# Nanobody design against a HEPN AbiU2-like protein

The nanobody covers a surface of helices and loops on a HEPN AbiU2-like domain-containing protein from Pseudomonadota. A helix near the target's C-terminus presents a small nonpolar patch edged with charged side chains, and beside it runs a segment carrying a tryptophan and several basic residues. All structures and binding outcomes here are computed from predicted interfaces, not measured.

Target sequence: MAKLDEEIRKEREVVVAKQYSGIYPVYEAFYIQSIIYAAERSEGAFERFDDAVASSKVPALTFATVQEALTHAGALSRFFWPVKKDNQLTAARGERLRDAFGLEDTSPLKWRKLRNAFEHFDEDLDRFLLEDRVGYFFPSPRVDDHSMADDTIGNIFKLVDPTHGICVLLGAKFEFIPIRAEVKRILSRALQMDDQGGRL

Starting nanobody: EVQLVESGGGLVQAGGSLRLSCAASGFTFSDYFMGWYRQAPGKQRVVVASIVPDGTAEYPDSVKGRFTISRDNAKNTVYLQMNSLKPEDTAVYYCAKLDYDEDDLSYHWGQGTQVTVSS

Folding the sequences together gives this model.
């Protein structure tokens, strides 16, 4: 098949958005499977984080697992709160999925920083280093109390606090306990939908 | 007006149990993530449990396996069952309504209830 002409694609977007609430019924299973994949990868990374903490793994490995978990949570979030909110199809698909999963407008997955977590790390690093030109910089990942990131003398690059469920990246704190709870709720619902025939 | 009223705190010996309750009003309780947070003297307020509207819950390592959060959406109440209490659990415990928007996370807090665990 040749790729669709832009005009035809736009016409089809309108039909799917308005007549099918953003998802053709026969394609619901593809969204369910994609959501399972993202949610399983996020929870799987959180489980490896639990293991890394219990086994006292080196800080770089321990931080990497929570970073992976949050990255997958961000990918998961985009199914429900898409980046391209002004696209009629994408907006309708997001709403359709939120309704089917019973997700509230106050969900932690709505948070823009989570959706964009690590997407622009290079530019975020540039800005971070410009703002904190004096004092100490801690470029290696740390496993420590999150209050270390509040130190005006020390600039924390990456830190995870397993005791309090907080991840710090370039001075931004992510309470990941609510995020993990939402990921698990979504995964549970998606697996149930899959088991019952792959329908929303 | 959002109101969160905690109860059930007190003095307990190490190894003991307590059950905290939080009565909520002024919002559609069943739509919101709720949480329990605690603040020890000289420390920042930190999460000890989070619960989504359908009852799915998660905990930080410090309390996992010992604390259980639950909610009764019909009674607009969230609970925290605390077992195997340790002196380091001594803190003021706060019920929280969590509100995420695209730019930030905001909280509504109760007044708190003191939990003191003696050795």
């Amino acid at each position: 098949m040749a790729k669709l002409d832009e005009e035809i694609r736009k016409e089809r977007e309108v039909v799917v958005a308005k007549q099918y609430s953003g998802i053709y019924p026969v394609y619901e299973a593809f969204y369910i499977q994609s959501i399972i994949y993202a949610a399983e990868r996020s929870e799987g990374a959180f489980e490896r984080f639990d293991d890394a903490v219990a086994s006292s793994k080196v800080p770089a490995l321990t931080f990497a697992t929570v970073q992976e978990a949050l990255t997958h949570a961000g990918a998961l979030s985009r199914f429900f709160w898409p980046v391209k909110k002004d696209n009629q199809l994408t907006a309708a698909r997001g709403e359709r999925l939120r309704d089917a999963f019973g997700l509230e407008d106050t969900s932690p997955l709505k948070w823009r920083k989570l959706r964009n977590a690590f997407e622009h790390f290079d530019e975020d690093l540039d800005r971070f280093l410009l703002e904190d030109r004096v004092g100490y910089f801690f470029p290696s990942p740390r496993v420590d109390d999150h209050s270390m990131a509040d130190d005006t003398i020390g600039n924390i690059f990456k830190l995870v606090d397993p005791t309090h469920g907080i991840c710090v990246l370039l001075g931004a704190k992510f309470e990941f306990i609510p995020i993990r709870a939402e990921v698990k709720r979504i995964l549970s619902r998606a697996l149930q939908m899959d088991d019952q025939g792959g329908r929303l | 007006e959002v109101q969160l009223v905690e109860s059930g705190g007190g003095l307990v010996q190490a190894g003991g149990s307590l059950r905290l309750s939080c009565a909520a009003s002024g919002f559609t309780f069943s739509d919101y993530f709720m949480g329990w947070y605690r603040q020890a003297p000289g420390k920042q307020r930190v999460v000890v449990a989070s619960i989504v509207p359908d009852g799915t819950a998660e905990y930080p390592d410090s309390v996992k396996g010992r604390f259980t959060i639950s909610r009764d959406n019909a009674k607009n109440t969230v609970y925290l069952q605390m077992n195997s209490l340790k002196p380091e659990d001594t803190a003021v415990y706060y019920c929280a309504k969590l509100d995420y928007d695209e730019d930030d996370l905001s909280y509504h807090w109760g007044q708190g209830t003191q939990v003191t665990v003696s050795s």

Numbering is sequential along each chain and follows no antibody scheme. In the starting model, CDR2 lies along the target helix from Ile177 to Arg185, while CDR1 and CDR3 meet the target segment from Glu104 to Arg115. The framework also takes part, reaching target His146, Pro162 to His164, and Glu175. Each variant is made from, and compared with, the parent sequence, meaning the best nanobody so far.

## 1. Aspartate 54 to glycine

Changing aspartate 54 to glycine in CDR2 has a negative predicted effect. Asp54 rests against target Arg185, whereas glycine hardly reaches it. The loss of that contact probably matters, and so may the removal of a negative charge beside the arginine or the added flexibility of the loop. The mutation is not kept.

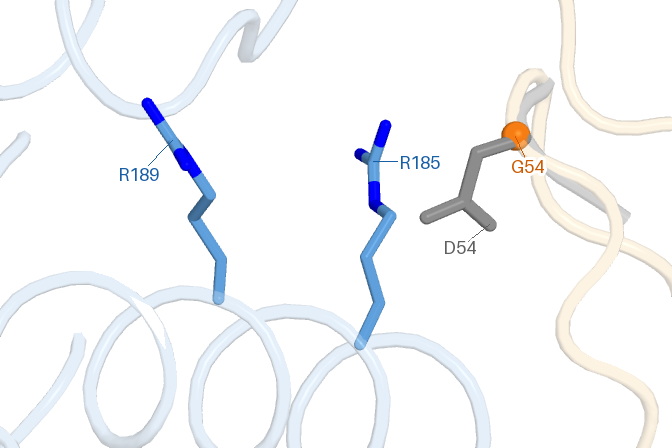
Aspartate 54 to glycine near target Arg185 and Arg189, with the old side chain in gray, the new in orange and target residues in blue. Each close-up shows one of several predicted models, with close polar atoms joined by dashes; a bond that most other predictions lack is treated as absent in the text.

## 2. Positions 31, 54 and 107

This variant combines aspartate 31 to lysine, aspartate 54 to tyrosine and tyrosine 107 to histidine, and it ranks far lower. In the parent sequence, Asp31 in CDR1 grazes target Glu104 and Thr106, Asp54 lies against target Arg185, and Tyr107 in CDR3 hydrogen-bonds to target Glu175. The variant cannot be placed reliably on the target, so its contacts are unknown and no single mutation can be blamed. All three are dropped.

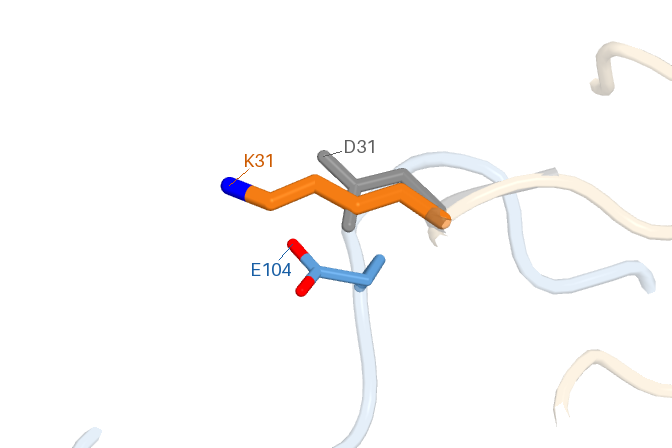
Aspartate 31 to lysine, shown with target Glu104.

## 3. Positions 103, 105 and 107

With aspartate 103 to tyrosine, leucine 105 to glycine and tyrosine 107 to phenylalanine, all in CDR3, the design comes out far behind in the prediction. In the parent sequence, Asp103 forms a salt bridge with target Arg112, and Leu105 has no consistent partner. The variant lacks both that carboxylate and the hydroxyl that Tyr107 offers to target Glu175. Either loss could contribute, but the modelled complex is too uncertain to tell, and the parent sequence stands.

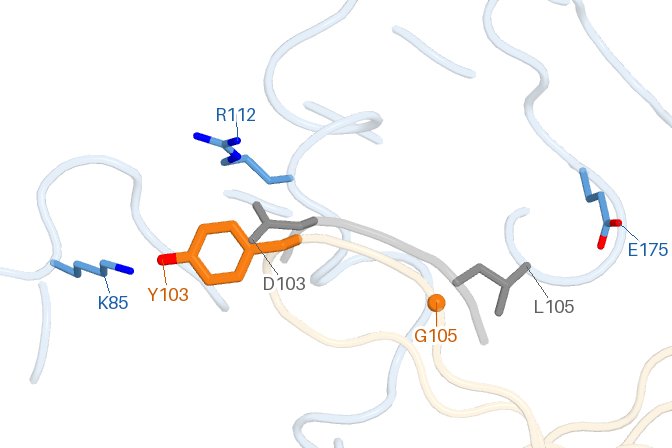
Aspartate 103 to tyrosine and leucine 105 to glycine, with target Lys85, Arg112 and Glu175.

## 4. Glutamate 102 to aspartate

Shortening glutamate 102 to aspartate in CDR3 is predicted to diminish binding. Glu102 forms salt bridges with target Lys85 and Arg115, lies along target Lys110 and Arg112, and shares a backbone hydrogen bond with the latter. Aspartate retains only the Lys85 bridge and the backbone bond. Since the charge is unchanged, this basic patch seems to need the reach of glutamate, which stays.

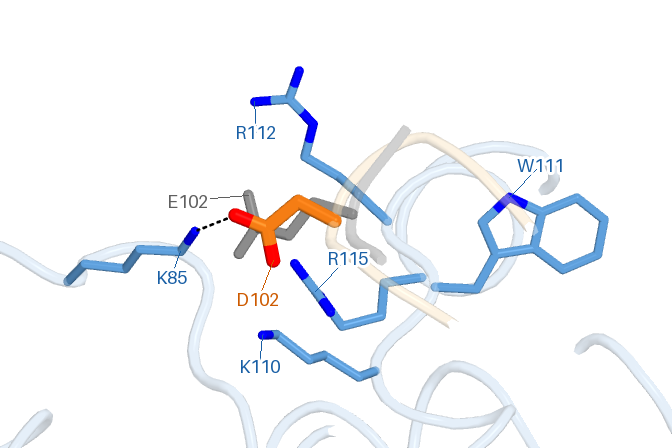
Glutamate 102 to aspartate among target Lys85, Lys110, Trp111, Arg112 and Arg115.

## 5. Positions 31, 50 and 107

A variant carrying aspartate 31 to glutamate, serine 50 to lysine and tyrosine 107 to phenylalanine scores far below the parent sequence. Ser50 in CDR2 sits against target Ile177 and Pro178, a nonpolar spot where a long, charged lysine would plausibly fit poorly. The nanobody also loses its hydroxyl for target Glu175, while position 31 stays acidic. With no trustworthy placement of the variant, the cause remains open, and none of the mutations is kept.

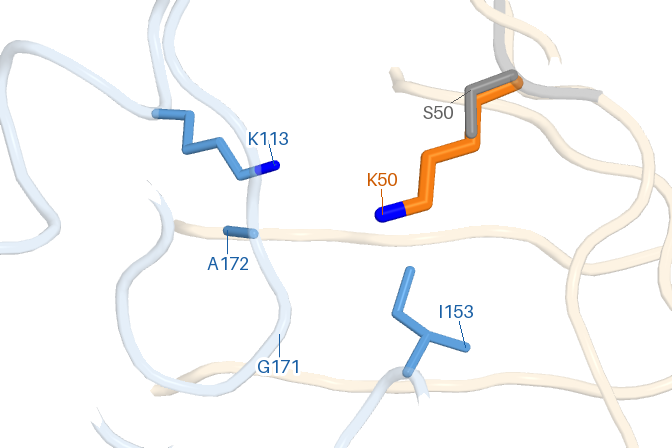
Serine 50 to lysine, with the old binder laid onto the new pose and target Lys113, Ile153, Gly171 and Ala172 drawn.

## 6. Glutamate 58 to aspartate

Shortening glutamate 58 to aspartate in CDR2 is predicted to boost binding greatly. Glu58 touches target Ile177, Arg180 and Ala181 and forms salt bridges with target Arg180 and Lys184. Asp58 gives up the Arg180 bridge but keeps the rest and settles against Lys184. Elsewhere, the backbone of nanobody Ala57 gains a hydrogen bond to target Lys184, and nanobody Tyr100 reaches target Pro178.

The shorter acid may let CDR2 sit more snugly on the helix, outweighing the lost salt bridge. This variant becomes the parent sequence.

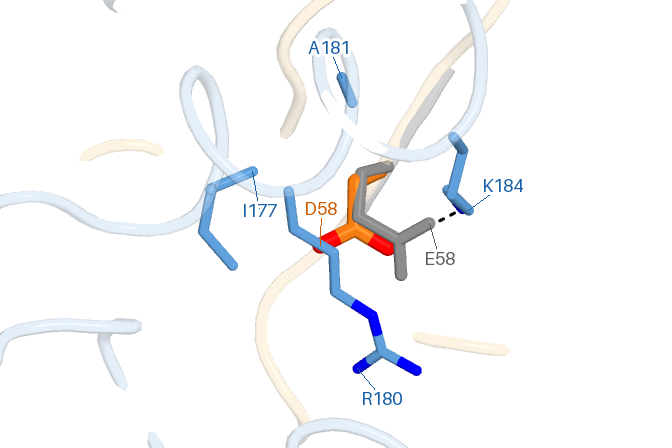
Glutamate 58 to aspartate beside target Ile177, Arg180, Ala181 and Lys184.

## 7. Proline 53 to aspartate

The predicted effect of proline 53 to aspartate in CDR2 is strongly negative. Proline leans on target Glu104, whereas aspartate pairs with target Arg185. Meanwhile, nanobody Asp31 comes close to the like charge of target Glu104, and nanobody Tyr100 trades target Pro178 for Thr106. The new salt bridge apparently cannot offset the crowding of acids or a change in loop shape. Pro53 remains in the parent sequence.

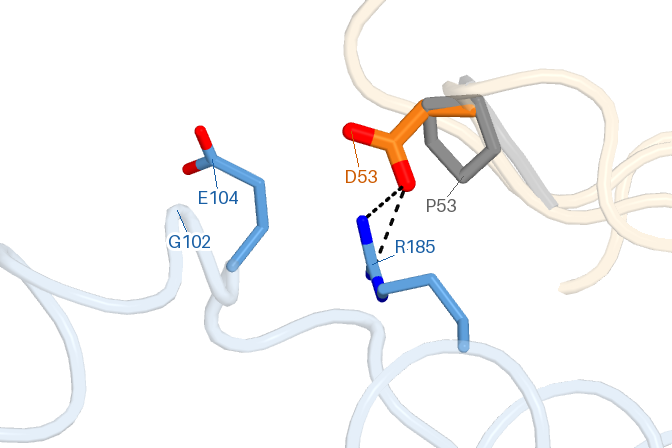
Proline 53 to aspartate, with target Gly102, Glu104 and Arg185.

## 8. Aspartate 101 to asparagine

Changing aspartate 101 to asparagine in CDR3 leaves the prediction about level. Both residues only brush target Lys110 and Trp111, which suggests that the charge here contributes little. The parent sequence keeps aspartate.

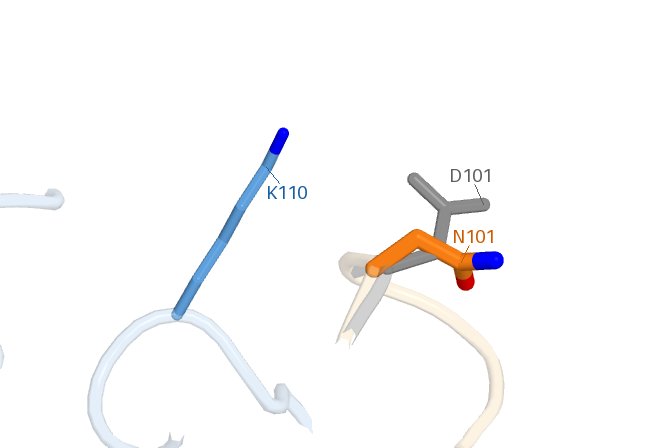
Aspartate 101 to asparagine near target Lys110.

## 9. Aspartate 99 to leucine

The variant with aspartate 99 to leucine in CDR3 ranks lower. Leucine makes fuller contact with target Thr106, which aspartate only skims, but the neighboring nanobody residue, Tyr100, loses target Pro178. A nonpolar contact with a small polar residue may be too little return for disturbing the loop. The mutation is dropped.

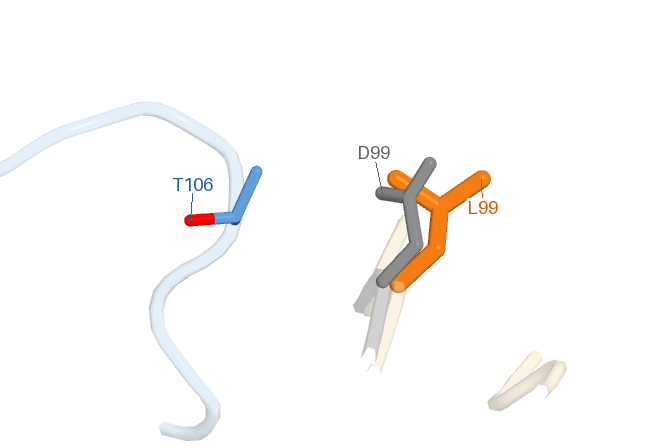
Aspartate 99 to leucine beside target Thr106.

## 10. Positions 33, 100 and 102

Together, phenylalanine 33 to tyrosine, tyrosine 100 to phenylalanine and glutamate 102 to aspartate come out behind in the prediction. In CDR1, Tyr33 keeps the contacts with target Pro108 and Glu182, adds target Thr106 and Ser107, and hydrogen-bonds to target Glu182 and Arg185. Phe100 holds the tyrosine's place on target Ser107, Pro108, Trp111 and Pro178 and also touches Thr106.

Against these gains, Asp102 again loses the bridge to target Arg115. Nanobody Asp31 loses a backbone hydrogen bond to target Thr106 and nears the like charge of target Glu104, which nanobody Pro53 no longer touches. Variant 4 makes Asp102 a plausible contributor, but the effects are not separated here. The parent sequence is unchanged.

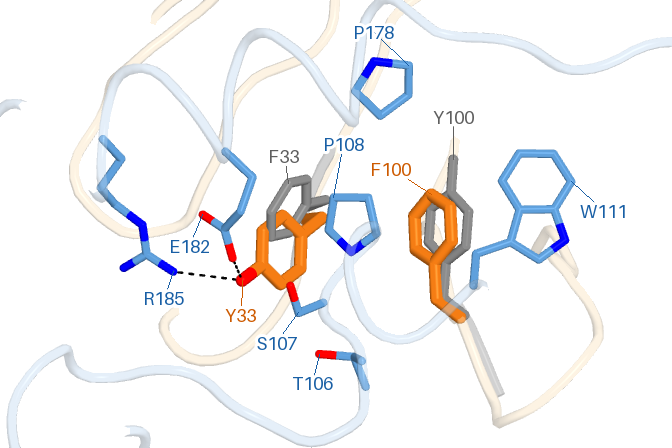
Tyrosine 100 to phenylalanine and phenylalanine 33 to tyrosine, with target Thr106, Ser107, Pro108, Trp111, Pro178, Glu182 and Arg185.

## 11. Aspartate 58 to serine

With aspartate 58 to serine, the design scores far below the parent sequence. Serine still touches target Ile177 and Ala181, but loses the contacts with target Arg180 and Lys184, including the salt bridge. Read alongside variant 6, this suggests that shortness alone is insufficient and that the position also needs a negative charge. Asp58 stays.

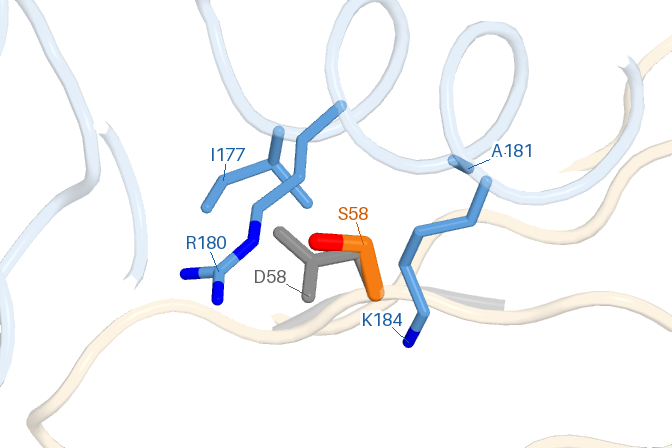
Aspartate 58 to serine beside target Ile177, Arg180, Ala181 and Lys184.

## 12. Positions 33, 99 and 100

Combining phenylalanine 33 to tryptophan, aspartate 99 to glutamate and tyrosine 100 to phenylalanine is predicted to diminish binding sharply. In the parent sequence, Phe33 and Tyr100 both meet target Pro108, while Asp99 lies at the fringe of target Thr106. Tryptophan might overfill the space around that proline, but the variant has no dependable modelled position to confirm this, and the other mutations may contribute. None is carried forward.

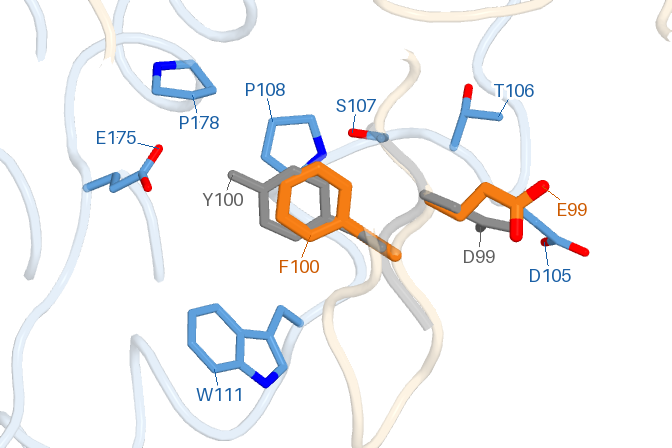
Tyrosine 100 to phenylalanine and aspartate 99 to glutamate, with target residues including Thr106, Pro108, Trp111 and Pro178.

## 13. Aspartate 101 to proline

Mutating aspartate 101 to proline has a large negative predicted effect. The faint contacts with target Lys110 and Trp111 disappear, and nanobody Glu102 loses its backbone hydrogen bond with target Arg112. Nanobody Tyr100 exchanges target Pro178 for Thr106, and nanobody Pro53 leaves target Glu104. Because asparagine is tolerated here, the likely problem is the constraint that proline puts on the CDR3 backbone. Aspartate is retained.

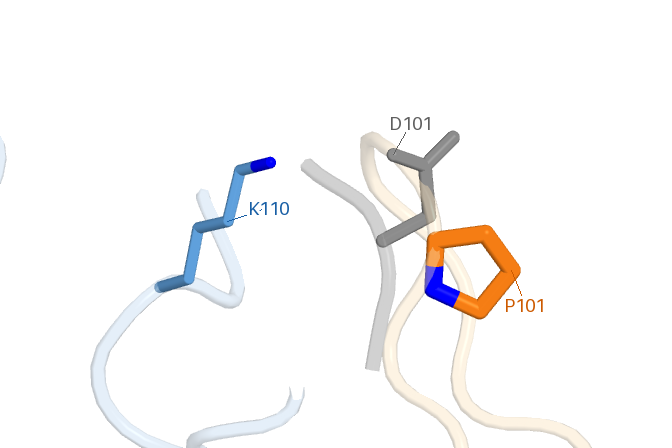
Aspartate 101 to proline near target Lys110.

## 14. Serine 50 to tryptophan

The variant with serine 50 to tryptophan ranks far lower. Serine fits against target Ile177 and Pro178, but with tryptophan the prediction finds no convincing arrangement of the complex. The large ring probably has no room against the helix, a reading also consistent with the lysine in variant 5. Ser50 stays.

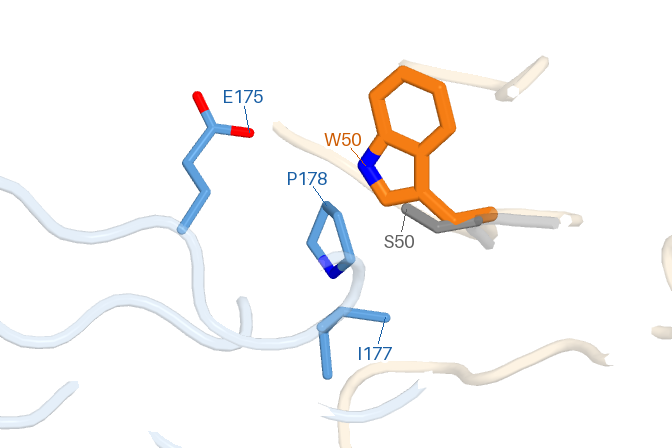
Serine 50 to tryptophan, with target Glu175, Ile177 and Pro178.

## 15. Phenylalanine 33 to isoleucine

Phenylalanine 33 to isoleucine comes out ahead in the prediction. Isoleucine keeps the contact with target Pro108 and exchanges target Glu182 for Pro178, while nanobody Val52 picks up target Glu182. A smaller, branched side chain may suit the space between the prolines better than a ring.

The gain comes despite nanobody Tyr100 losing target Pro178, and despite nanobody Asp31 replacing Pro53 against the acidic target Glu104. This variant becomes the parent sequence.

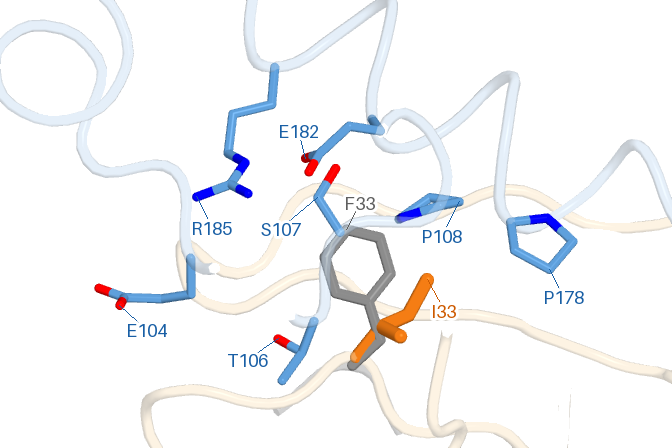
Phenylalanine 33 to isoleucine among target residues including Pro108, Pro178 and Glu182.

## 16. Positions 31, 53 and 105

A variant with aspartate 31 to lysine, proline 53 to glutamine and leucine 105 to proline scores above the parent sequence. Lys31 lies against target Glu104 without the like-charge pairing of Asp31, though a backbone hydrogen bond to target Thr106 is lost. Pro53 touches target Arg185 in this parent sequence, and Gln53 adds a hydrogen bond to that contact. Pro105 rests on target Trp111, as the leucine does.

In CDR3, Asp99 now meets target Thr106, Tyr100 forms a backbone hydrogen bond with the same threonine, and Asp103 gains one to target Trp111. Relieved repulsion, new hydrogen bonds and a stiffer loop could each help, but no mutation is tested alone. All three are kept.

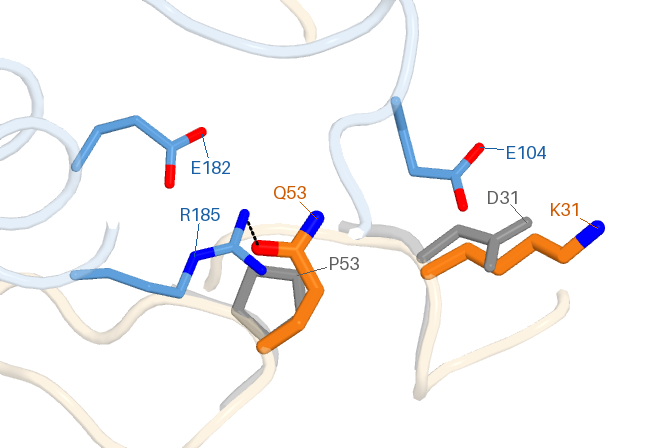
Aspartate 31 to lysine and proline 53 to glutamine, with target Glu104, Glu182 and Arg185.

## The resulting design

Variant 16 is the best overall and ranks far higher than the starting nanobody, with a confidently predicted interface. It differs from the start by Lys31, Ile33, Gln53, Asp58 and Pro105.

Final sequence: EVQLVESGGGLVQAGGSLRLSCAASGFTFSKYIMGWYRQAPGKQRVVVASIVQDGTADYPDSVKGRFTISRDNAKNTVYLQMNSLKPEDTAVYYCAKLDYDEDDPSYHWGQGTQVTVSS

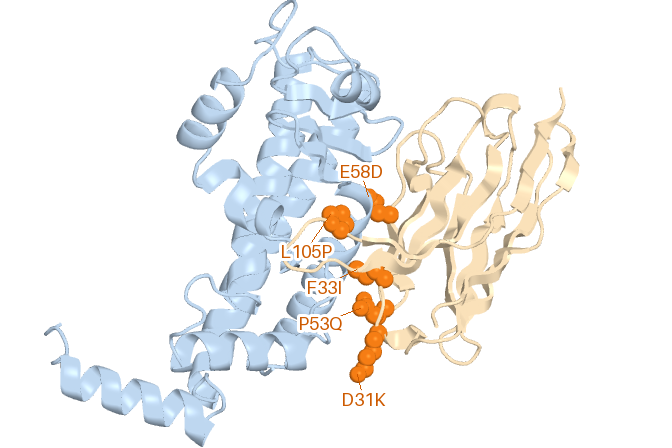
The whole final complex, with the target in pale blue, the nanobody in pale orange and the side chains that differ from the start as orange spheres.

## What this target wants from a binder

Along the target helix, the predictions favor compact nanobody side chains: a small residue at 50 against target Ile177 and Pro178, a short acid at 58 for target Lys184, and isoleucine over phenylalanine at 33 beside target Pro108. They prefer aspartate to glycine at 54, next to target Arg185. In CDR3 they favor the longer acid, Glu102, which reaches both target Lys85 and Arg115.

The best model also keeps nanobody Tyr100 on target Pro108 and Trp111, nanobody Asp103 paired with target Arg112, and the hydroxyls of nanobody Tyr37 and Tyr107 on target Glu175, though no variant isolates their value. The nanobody's Lys31, Gln53 and Pro105 are supported only as a set.

The predictions argue against bulk at nanobody position 50, loss of the charge at 58, aspartate at 53, leucine at 99 and proline at 101. They favor matching each acid's length to its partner while preserving the loops' backbone hydrogen bonds, because a new contact can cost more elsewhere than it gains.